# Editing an antibody Fv against a bacterial DUF3782 protein

The target was a bacterial DUF3782 domain-containing protein, possibly a single domain of it. Its site combined a strand carrying leucines, a short helical stretch bearing an arginine, and the neighbouring loops. All structures and binding effects described here were computed rather than measured, and may be mistaken.

Target sequence: MNDKNEKEAEIDLLLVNKEYSLAVETKTTLTVEDIKNYIQRLDKLQKYPIRTILNTKLIGAVAGINIESDAGKYAYSQGLFVLKQKGEIVEIANDDKFKPREWEIK

Starting Fv: VH: QVQLQESGAELMKPGASVKLSCKTSGYTFTDYNIEWLKQRPGHGLEWVGEIDPKDGRTKYNEKFKGRATFTADTSSNMAYMQLSSLTTEDSAIYYCARVNHDLGNLDDYWGQGTSVTVSS VL: DIVMTQSPSSLSVSAGEKVTLSCKSSQSLLLFSGDTNMLAWYQQKPGQAPKLLIYGASKRFSGVPDRFTGSGSGTDFTLTISSVQAEDLAVYYCQNYLGVVLTFGAGTKLELK

Predicted structure:
Amino acid sequence: MNDKNEKEAEIDLLLVNKEYSLAVETKTTLTVEDIKNYIQRLDKLQKYPIRTILNTKLIGAVAGINIESDAGKYAYSQGLFVLKQKGEIVEIANDDKFKPREWEIK
Amino acid sequence: QVQLQESGAELMKPGASVKLSCKTSGYTFTDYNIEWLKQRPGHGLEWVGEIDPKDGRTKYNEKFKGRATFTADTSSNMAYMQLSSLTTEDSAIYYCARVNHDLGNLDDYWGQGTSVTVSS
Amino acid sequence: DIVMTQSPSSLSVSAGEKVTLSCKSSQSLLLFSGDTNMLAWYQQKPGQAPKLLIYGASKRFSGVPDRFTGSGSGTDFTLTISSVQAEDLAVYYCQNYLGVVLTFGAGTKLELK
Repeated sequence: MNDKNEKEAEIDLLLVNKEYSLAVETKTTLTVEDIKNYIQRLDKLQKYPIRTILNTKLIGAVAGINIESDAGKYAYSQGLFVLKQKGEIVEIANDDKFKPREWEIK
Repeated sequence: QVQLQESGAELMKPGASVKLSCKTSGYTFTDYNIEWLKQRPGHGLEWVGEIDPKDGRTKYNEKFKGRATFTADTSSNMAYMQLSSLTTEDSAIYYCARVNHDLGNLDDYWGQGTSVTVSS
Repeated sequence: DIVMTQSPSSLSVSAGEKVTLSCKSSQSLLLFSGDTNMLAWYQQKPGQAPKLLIYGASKRFSGVPDRFTGSGSGTDFTLTISSVQAEDLAVYYCQNYLGVVLTFGAGTKLELK
């Protein structure tokens, strides 16, 4: 029986180099409330960082298969990348004028 | 080749201060943090803290805050740890180690250790 | 601080035996609920500094023989030595590197009979 043990197959991806950290939160359906909660987590990470992201500028991204109508606009307005996931394909929904918010760590 | 060379053994009395040194070579000193670790027999390893030599920023384990002080001298590629108000529980081997970002900020090269003995 | 608990504290085995060392953390070491565990294993021979064996819970560091295998996830981790050699006599430490404060287990001493 496939219960929903992996119903939110959220894979938080962290990509780190010497200057930047990129955190990606994935939801099956992305809502404004998900984005608000994610921003609070990034704020908390800036204040209480984990070791891996020390001395970097943290960039946030949210990804979803289904993106609620206002969620994409809200994420953009908050300086987050918006990624639309279609199975194995990921598309950046942000336009060329987008400027990501940087959470400076340390 | 990356090397961290620590200062020699220290014999100290309670209440004194000790300053340990860690000379680095074989890499760009300001590109990597230096960590300090304490090893007592029977207690394993404890993280004392770290310093970023680029700007002098430090983080300390709360157990040592106020007693441990890290400094770095970029002109000589030297890192230092000063530990004050020594007690017999500070008797240990102290290591400096280089933090490797590519491993997730994990220590890849260690000094040989400095033995500190505190006895009345 | 994340507390690391190792067992057993010491182990005496014959050459060629398989050994398994246990390490438990007081909190999950999974990075962001992902698949990477920020757990390392070190080997320390007498009179030497610790040497890195395993990082990311399961990845062998450069030059580490294939007989060393790290496994586990979340809070429960193991180091397995498939066929113990004489040069494997050491104290083995597990280490958390998820938190800013690095914490180590108390170590497991491996002795040969």

Residues are numbered sequentially along each chain. Binder residues carry the prefix VH or VL, and unprefixed residues belong to the target. Each candidate was compared with the best design so far, called the parent.

In the starting model, VH E35 and VH E50 formed salt bridges with R51, which also met VH N105 and the VL CDR3 loop. VL L31 and VL F32 lay against a hydrophobic patch around L14, while VH H101 rested on N17 and K18.

## 1. VL F32L and VL Y97L

With VL F32L in CDR1 and VL Y97L in CDR3, the candidate scored far below the parent. VL F32 had packed against L14, L45 and I50, whereas VL Y97 only grazed R51. No reliable binding pose emerged, so the cost could not be traced to either lost aromatic ring.

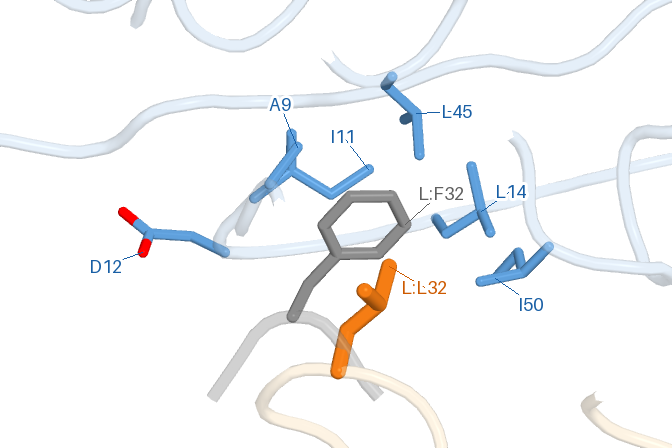
VL F32L is shown near L14, L45 and I50, with the old side chain gray, the new one orange and target residues blue. In every panel, a dashed line is a polar contact in that particular model; the description keeps to bonds found in a majority of the models.

## 2. VL L31I

The CDR1 edit VL L31I left the prediction essentially unchanged. Leucine had packed on L14; isoleucine instead met L13 and I50, and VL F32 lost its own contact with I50. One set of hydrophobic contacts apparently replaced another of similar worth. The parent was retained.

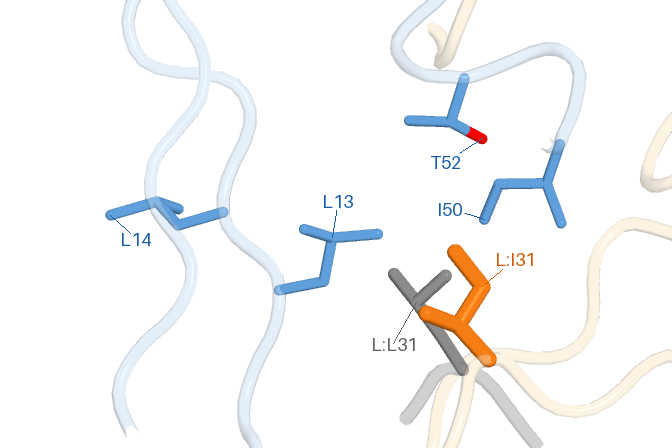
VL L31I is shown with L13, L14, I50 and T52.

## 3. VH V99A and VL M38E

Combining VH V99A in CDR3 with VL M38E in CDR1 had a negative predicted effect. VH V99 had lightly touched R51, and VL M38 had lightly touched T52. The candidate could not be placed confidently on the target. A charge near T52 may have been unfavorable, but neither edit was isolated.

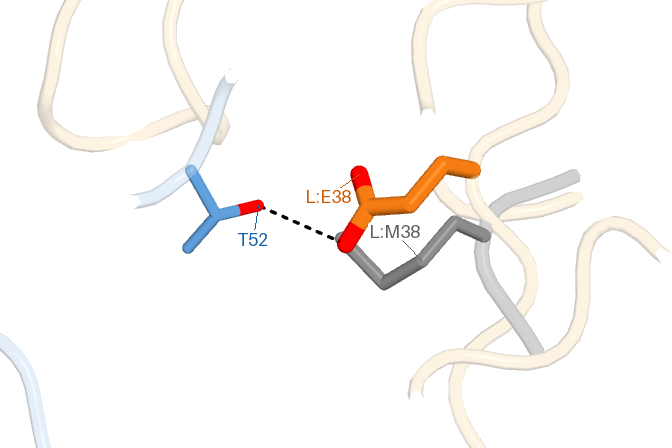
VL M38E is shown beside T52.

## 4. VH E35D and VL Y97I

The pairing of VH E35D in CDR1 with VL Y97I underperformed badly in silico. VH E35 had been salt-bridged to R51, VL Y97 had brushed the same arginine, and the candidate had no dependable pose. Aspartate keeps the charge but is shorter, so it may have failed to reach R51. Replacing the tyrosine could also have been responsible.

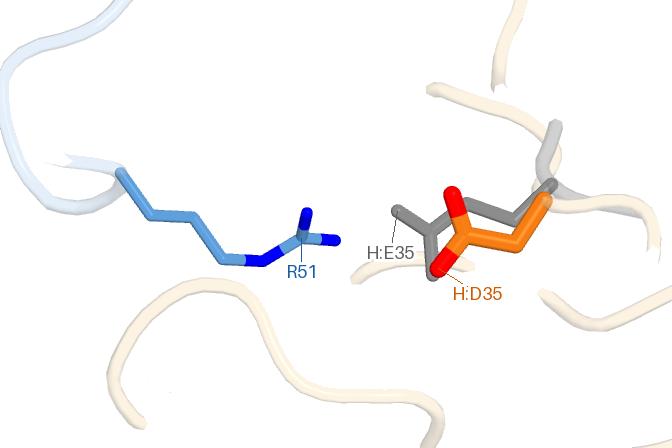
VH E35D is shown near R51, with the variant laid onto the parent's pose.

## 5. VL L31T and VL L102G

VL L31T together with VL L102G in CDR3 came out far behind in the prediction. The leucines had packed on L14 and R51, respectively, and their replacement left no convincing complex. Both edits removed nonpolar surface, a plausible cause of the loss, although their shares were unknown.

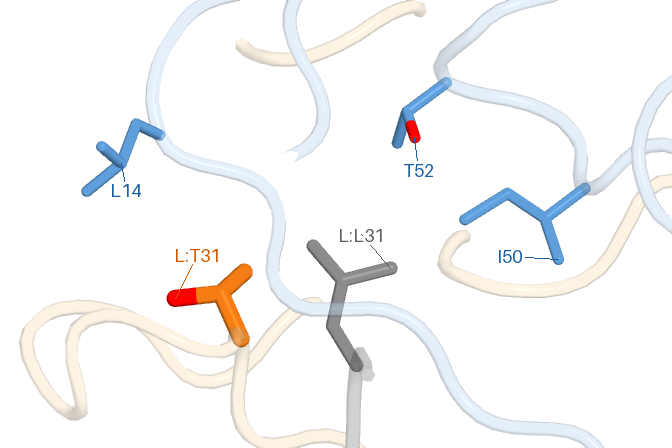
VL L31T is shown with L14, I50 and T52.

## 6. VL L31S

On its own, VL L31S was expected to give a much weaker binder. Where leucine had covered L14, a small polar side chain yielded no trustworthy pose. Since isoleucine had been tolerated, the patch seemed to call for a sizeable aliphatic group here.

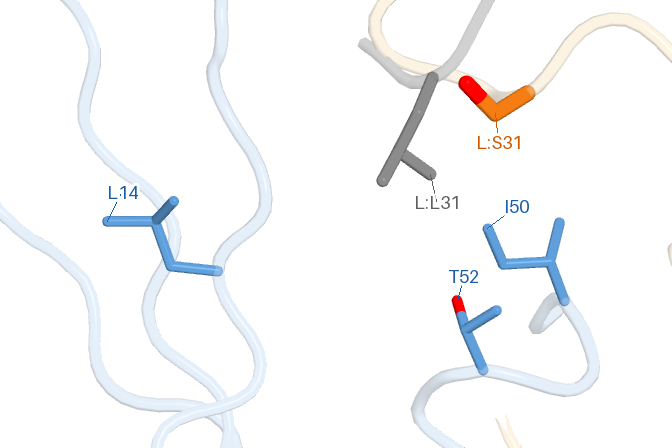
VL L31S is shown with L14, I50 and T52.

## 7. VL G99R

VL G99R, in CDR3, outperformed the parent in silico. Glycine and arginine alike made only marginal contact with R51, so the contacts did not explain the gain. This candidate became the parent.

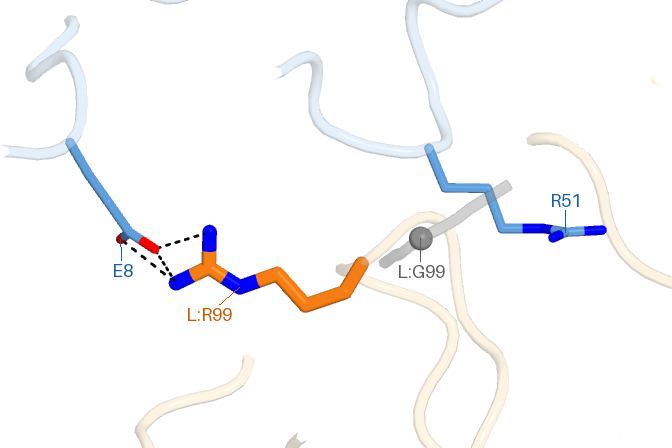
VL G99R is shown with E8 and R51.

## 8. VL L31G

The predicted effect of VL L31G was negative. In the new parent, VL L31 packed on I50; glycine kept no persistent contact, and VH H101 also stopped packing on N17. This again suggested a need for aliphatic bulk. The penalty was milder than with serine, although the parents differed.

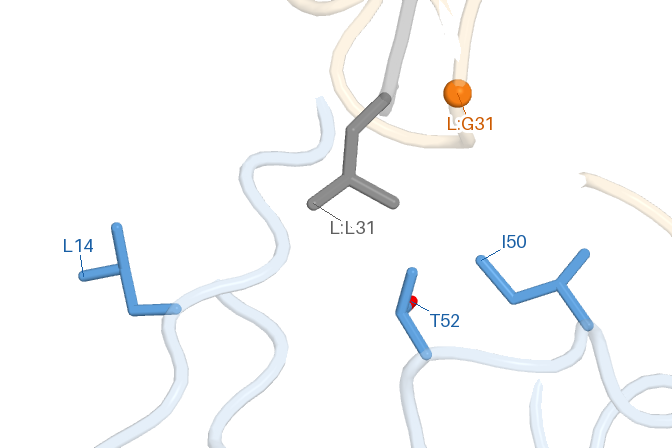
VL L31G is shown with L14, I50 and T52.

## 9. VH N105D and VL L31F

A candidate carrying VH N105D in CDR3 and VL L31F scored far below the parent. VH N105 had packed on R51 and hydrogen-bonded with it through the backbone of each residue, while VL L31 had rested on I50. The new complex was too uncertain to interpret. Aspartate lacks the amide that lets asparagine donate a side-chain hydrogen bond, and phenylalanine may have been too bulky; either could have mattered.

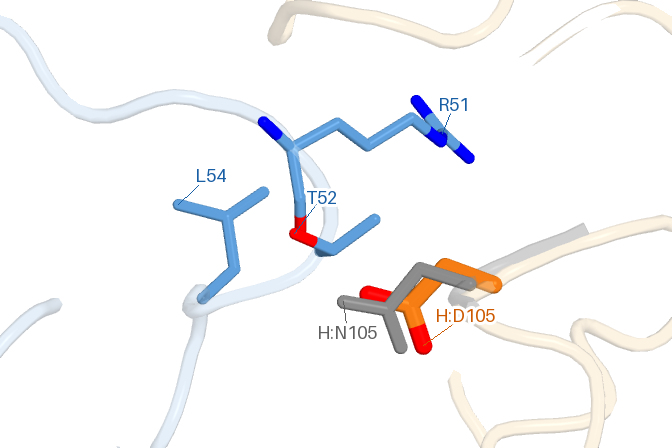
VH N105D is shown with R51, T52 and L54, with the variant laid onto the parent's pose.

## 10. VH H101N and VH N105I

The CDR3 edits VH H101N and VH N105I were together expected to produce a far weaker binder. VH H101 had packed on N17 and K18 and hydrogen-bonded to the N17 backbone, but asparagine held no lasting contact. Isoleucine at VH 105 still packed on R51, without the hydrogen bonds. A new hydrogen bond from VH R57 to N55 did not compensate. The loss of polar anchoring by this loop was a likely explanation, though it could not be assigned to one position.

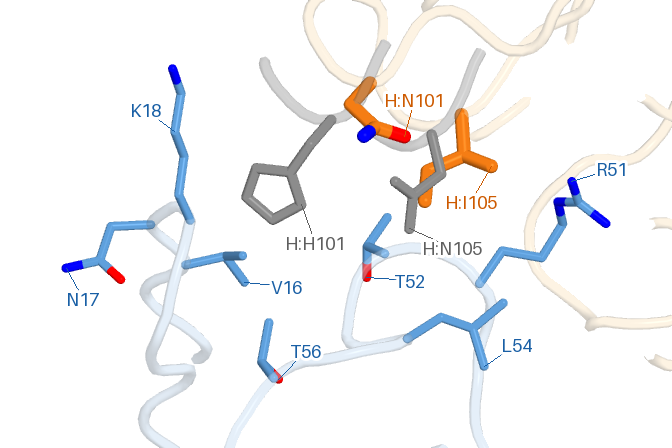
VH H101N and VH N105I are shown with N17, K18, R51 and nearby target residues.

## 11. VL F32P and VL S33G

With VL F32P and VL S33G in CDR1, the candidate came out ahead in the prediction. Phenylalanine had packed on I11 and I50, and proline kept only I50. Serine had scarcely reached I11 and D12, whereas glycine formed backbone-to-backbone hydrogen bonds with I11 and L14. VL L31 moved from I50 to L14, and VH R57 gained a hydrogen bond to N55.

Proline restricts a backbone and glycine permits unusual angles, so the pair may have shaped the loop to meet the edge of the target's strand. Both edits were carried forward, with the credit shared.

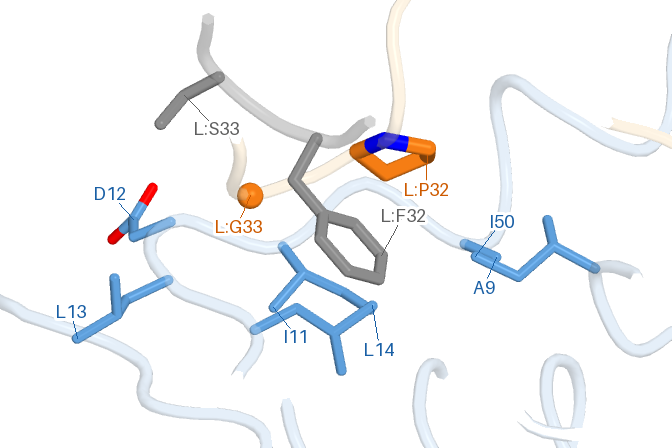
VL F32P and VL S33G are shown with I11, D12, L13, L14 and I50.

## 12. VL G33Q and VL L98Q

VL G33Q combined with VL L98Q in CDR3 had a strongly negative predicted effect. Glutamine at VL 33 packed on D12 but gave up the backbone bonds to I11 and L14, while glutamine at VL 98 preserved the backbone bond to R51. VL M38 gained packing on T52. However, VL L31 left L14, and the hydrogen bonds from VH R57 to N55 and VH H101 to N17 disappeared. The contacts pointed toward VL 33 without clearing VL 98.

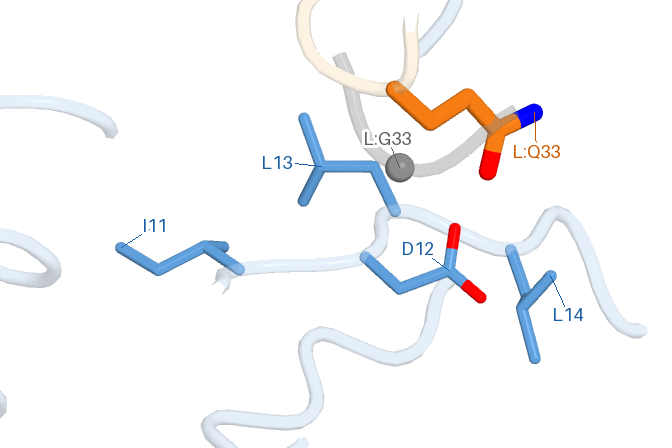
VL G33Q is shown with I11, D12, L13 and L14.

## 13. VL G33R

Introduced alone, VL G33R underperformed the parent in silico. Arginine packed on D12 and L14, and VL V100 gained contact with P49, but the backbone bonds to I11 and L14 were lost, as was the packing of VL L31 on L14. Serine and glutamine had also lacked those bonds, suggesting that a side chain here hindered close approach of the backbones.

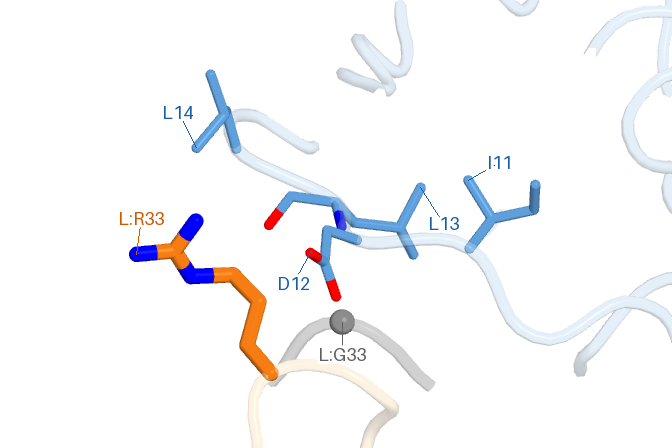
VL G33R is shown with I11, D12, L13 and L14.

## 14. VH D55N

The CDR2 edit VH D55N scored level with the parent. Neither residue made sustained contact with the target. VH R57 gained a salt bridge to E104, but this brought no clear predicted benefit, and the edit was not kept.

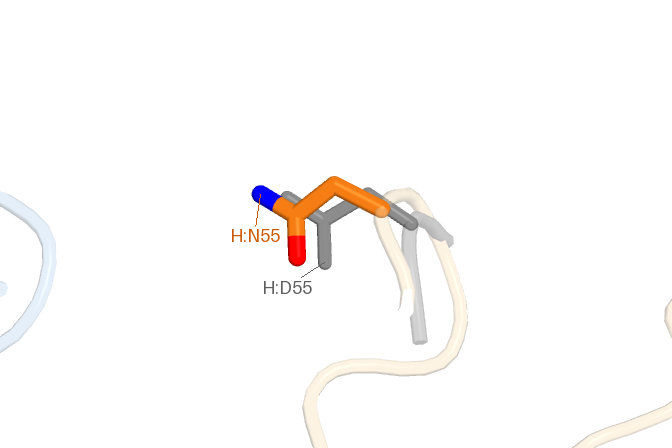
VH D55N is shown, with no target residue close enough to be drawn.

## 15. VH D52N and VH V99A

VH D52N in CDR2, paired with VH V99A, was expected to give a stronger binder. Aspartate had made no stable contact and asparagine just reached N55, while alanine lost valine's faint contact with R51. Elsewhere, VH N33 gained a hydrogen bond to N55, the VL R99 backbone bonded to R51, and VL V100 packed on P49, although VH H101 let go of N17.

The benefit therefore seemed indirect. VH V99A had also appeared in the less favorable candidate 3, so it could not be credited alone. Both edits were kept.

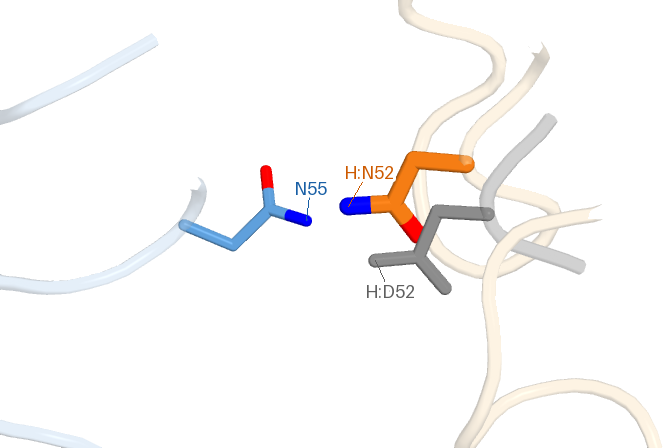
VH D52N is shown beside N55.

## The resulting design

The best design carried VH D52N, VH V99A, VL F32P, VL S33G and VL G99R. It scored far above the starting Fv, and its interface was predicted with confidence.

Final Fv: VH: QVQLQESGAELMKPGASVKLSCKTSGYTFTDYNIEWLKQRPGHGLEWVGEINPKDGRTKYNEKFKGRATFTADTSSNMAYMQLSSLTTEDSAIYYCARANHDLGNLDDYWGQGTSVTVSS VL: DIVMTQSPSSLSVSAGEKVTLSCKSSQSLLLPGGDTNMLAWYQQKPGQAPKLLIYGASKRFSGVPDRFTGSGSGTDFTLTISSVQAEDLAVYYCQNYLRVVLTFGAGTKLELK

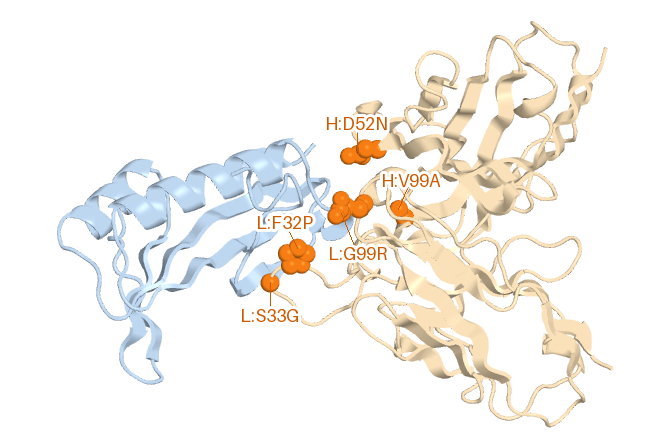
The final complex is shown with the target pale blue, the binder pale orange and side chains differing from the start as orange spheres.

## What the target favored

The predictions favored an interface centered on R51. Glutamates at VH 35 and VH 50 paired with its charge, VH N105 supplied hydrogen bonds, VL L102 packed against it, and the backbone of VL 98 to 100 bonded to it. Arginine was preferred to glycine at VL 99, for unclear reasons.

Beside L14, the models favored leucine or isoleucine at VL 31 and glycine at VL 33, accompanied by proline at VL 32. Around this core, VL V100 covered P49 and L54, VH N33 and VH R57 hydrogen-bonded to N55, VH R57 and VH K59 met K106, and VH D31 and VH H101 engaged K18. Asparagine at VH 52 and alanine at VH 99 were favored as a pair.

The clearest things to avoid were serine or glycine at VL 31 and a long side chain at VL 33. Candidates that replaced VH E35, VH H101, VH N105, VL Y97 or VL L102 also fared much worse in the predictions, but always with a second edit, so the case for preserving each was less direct.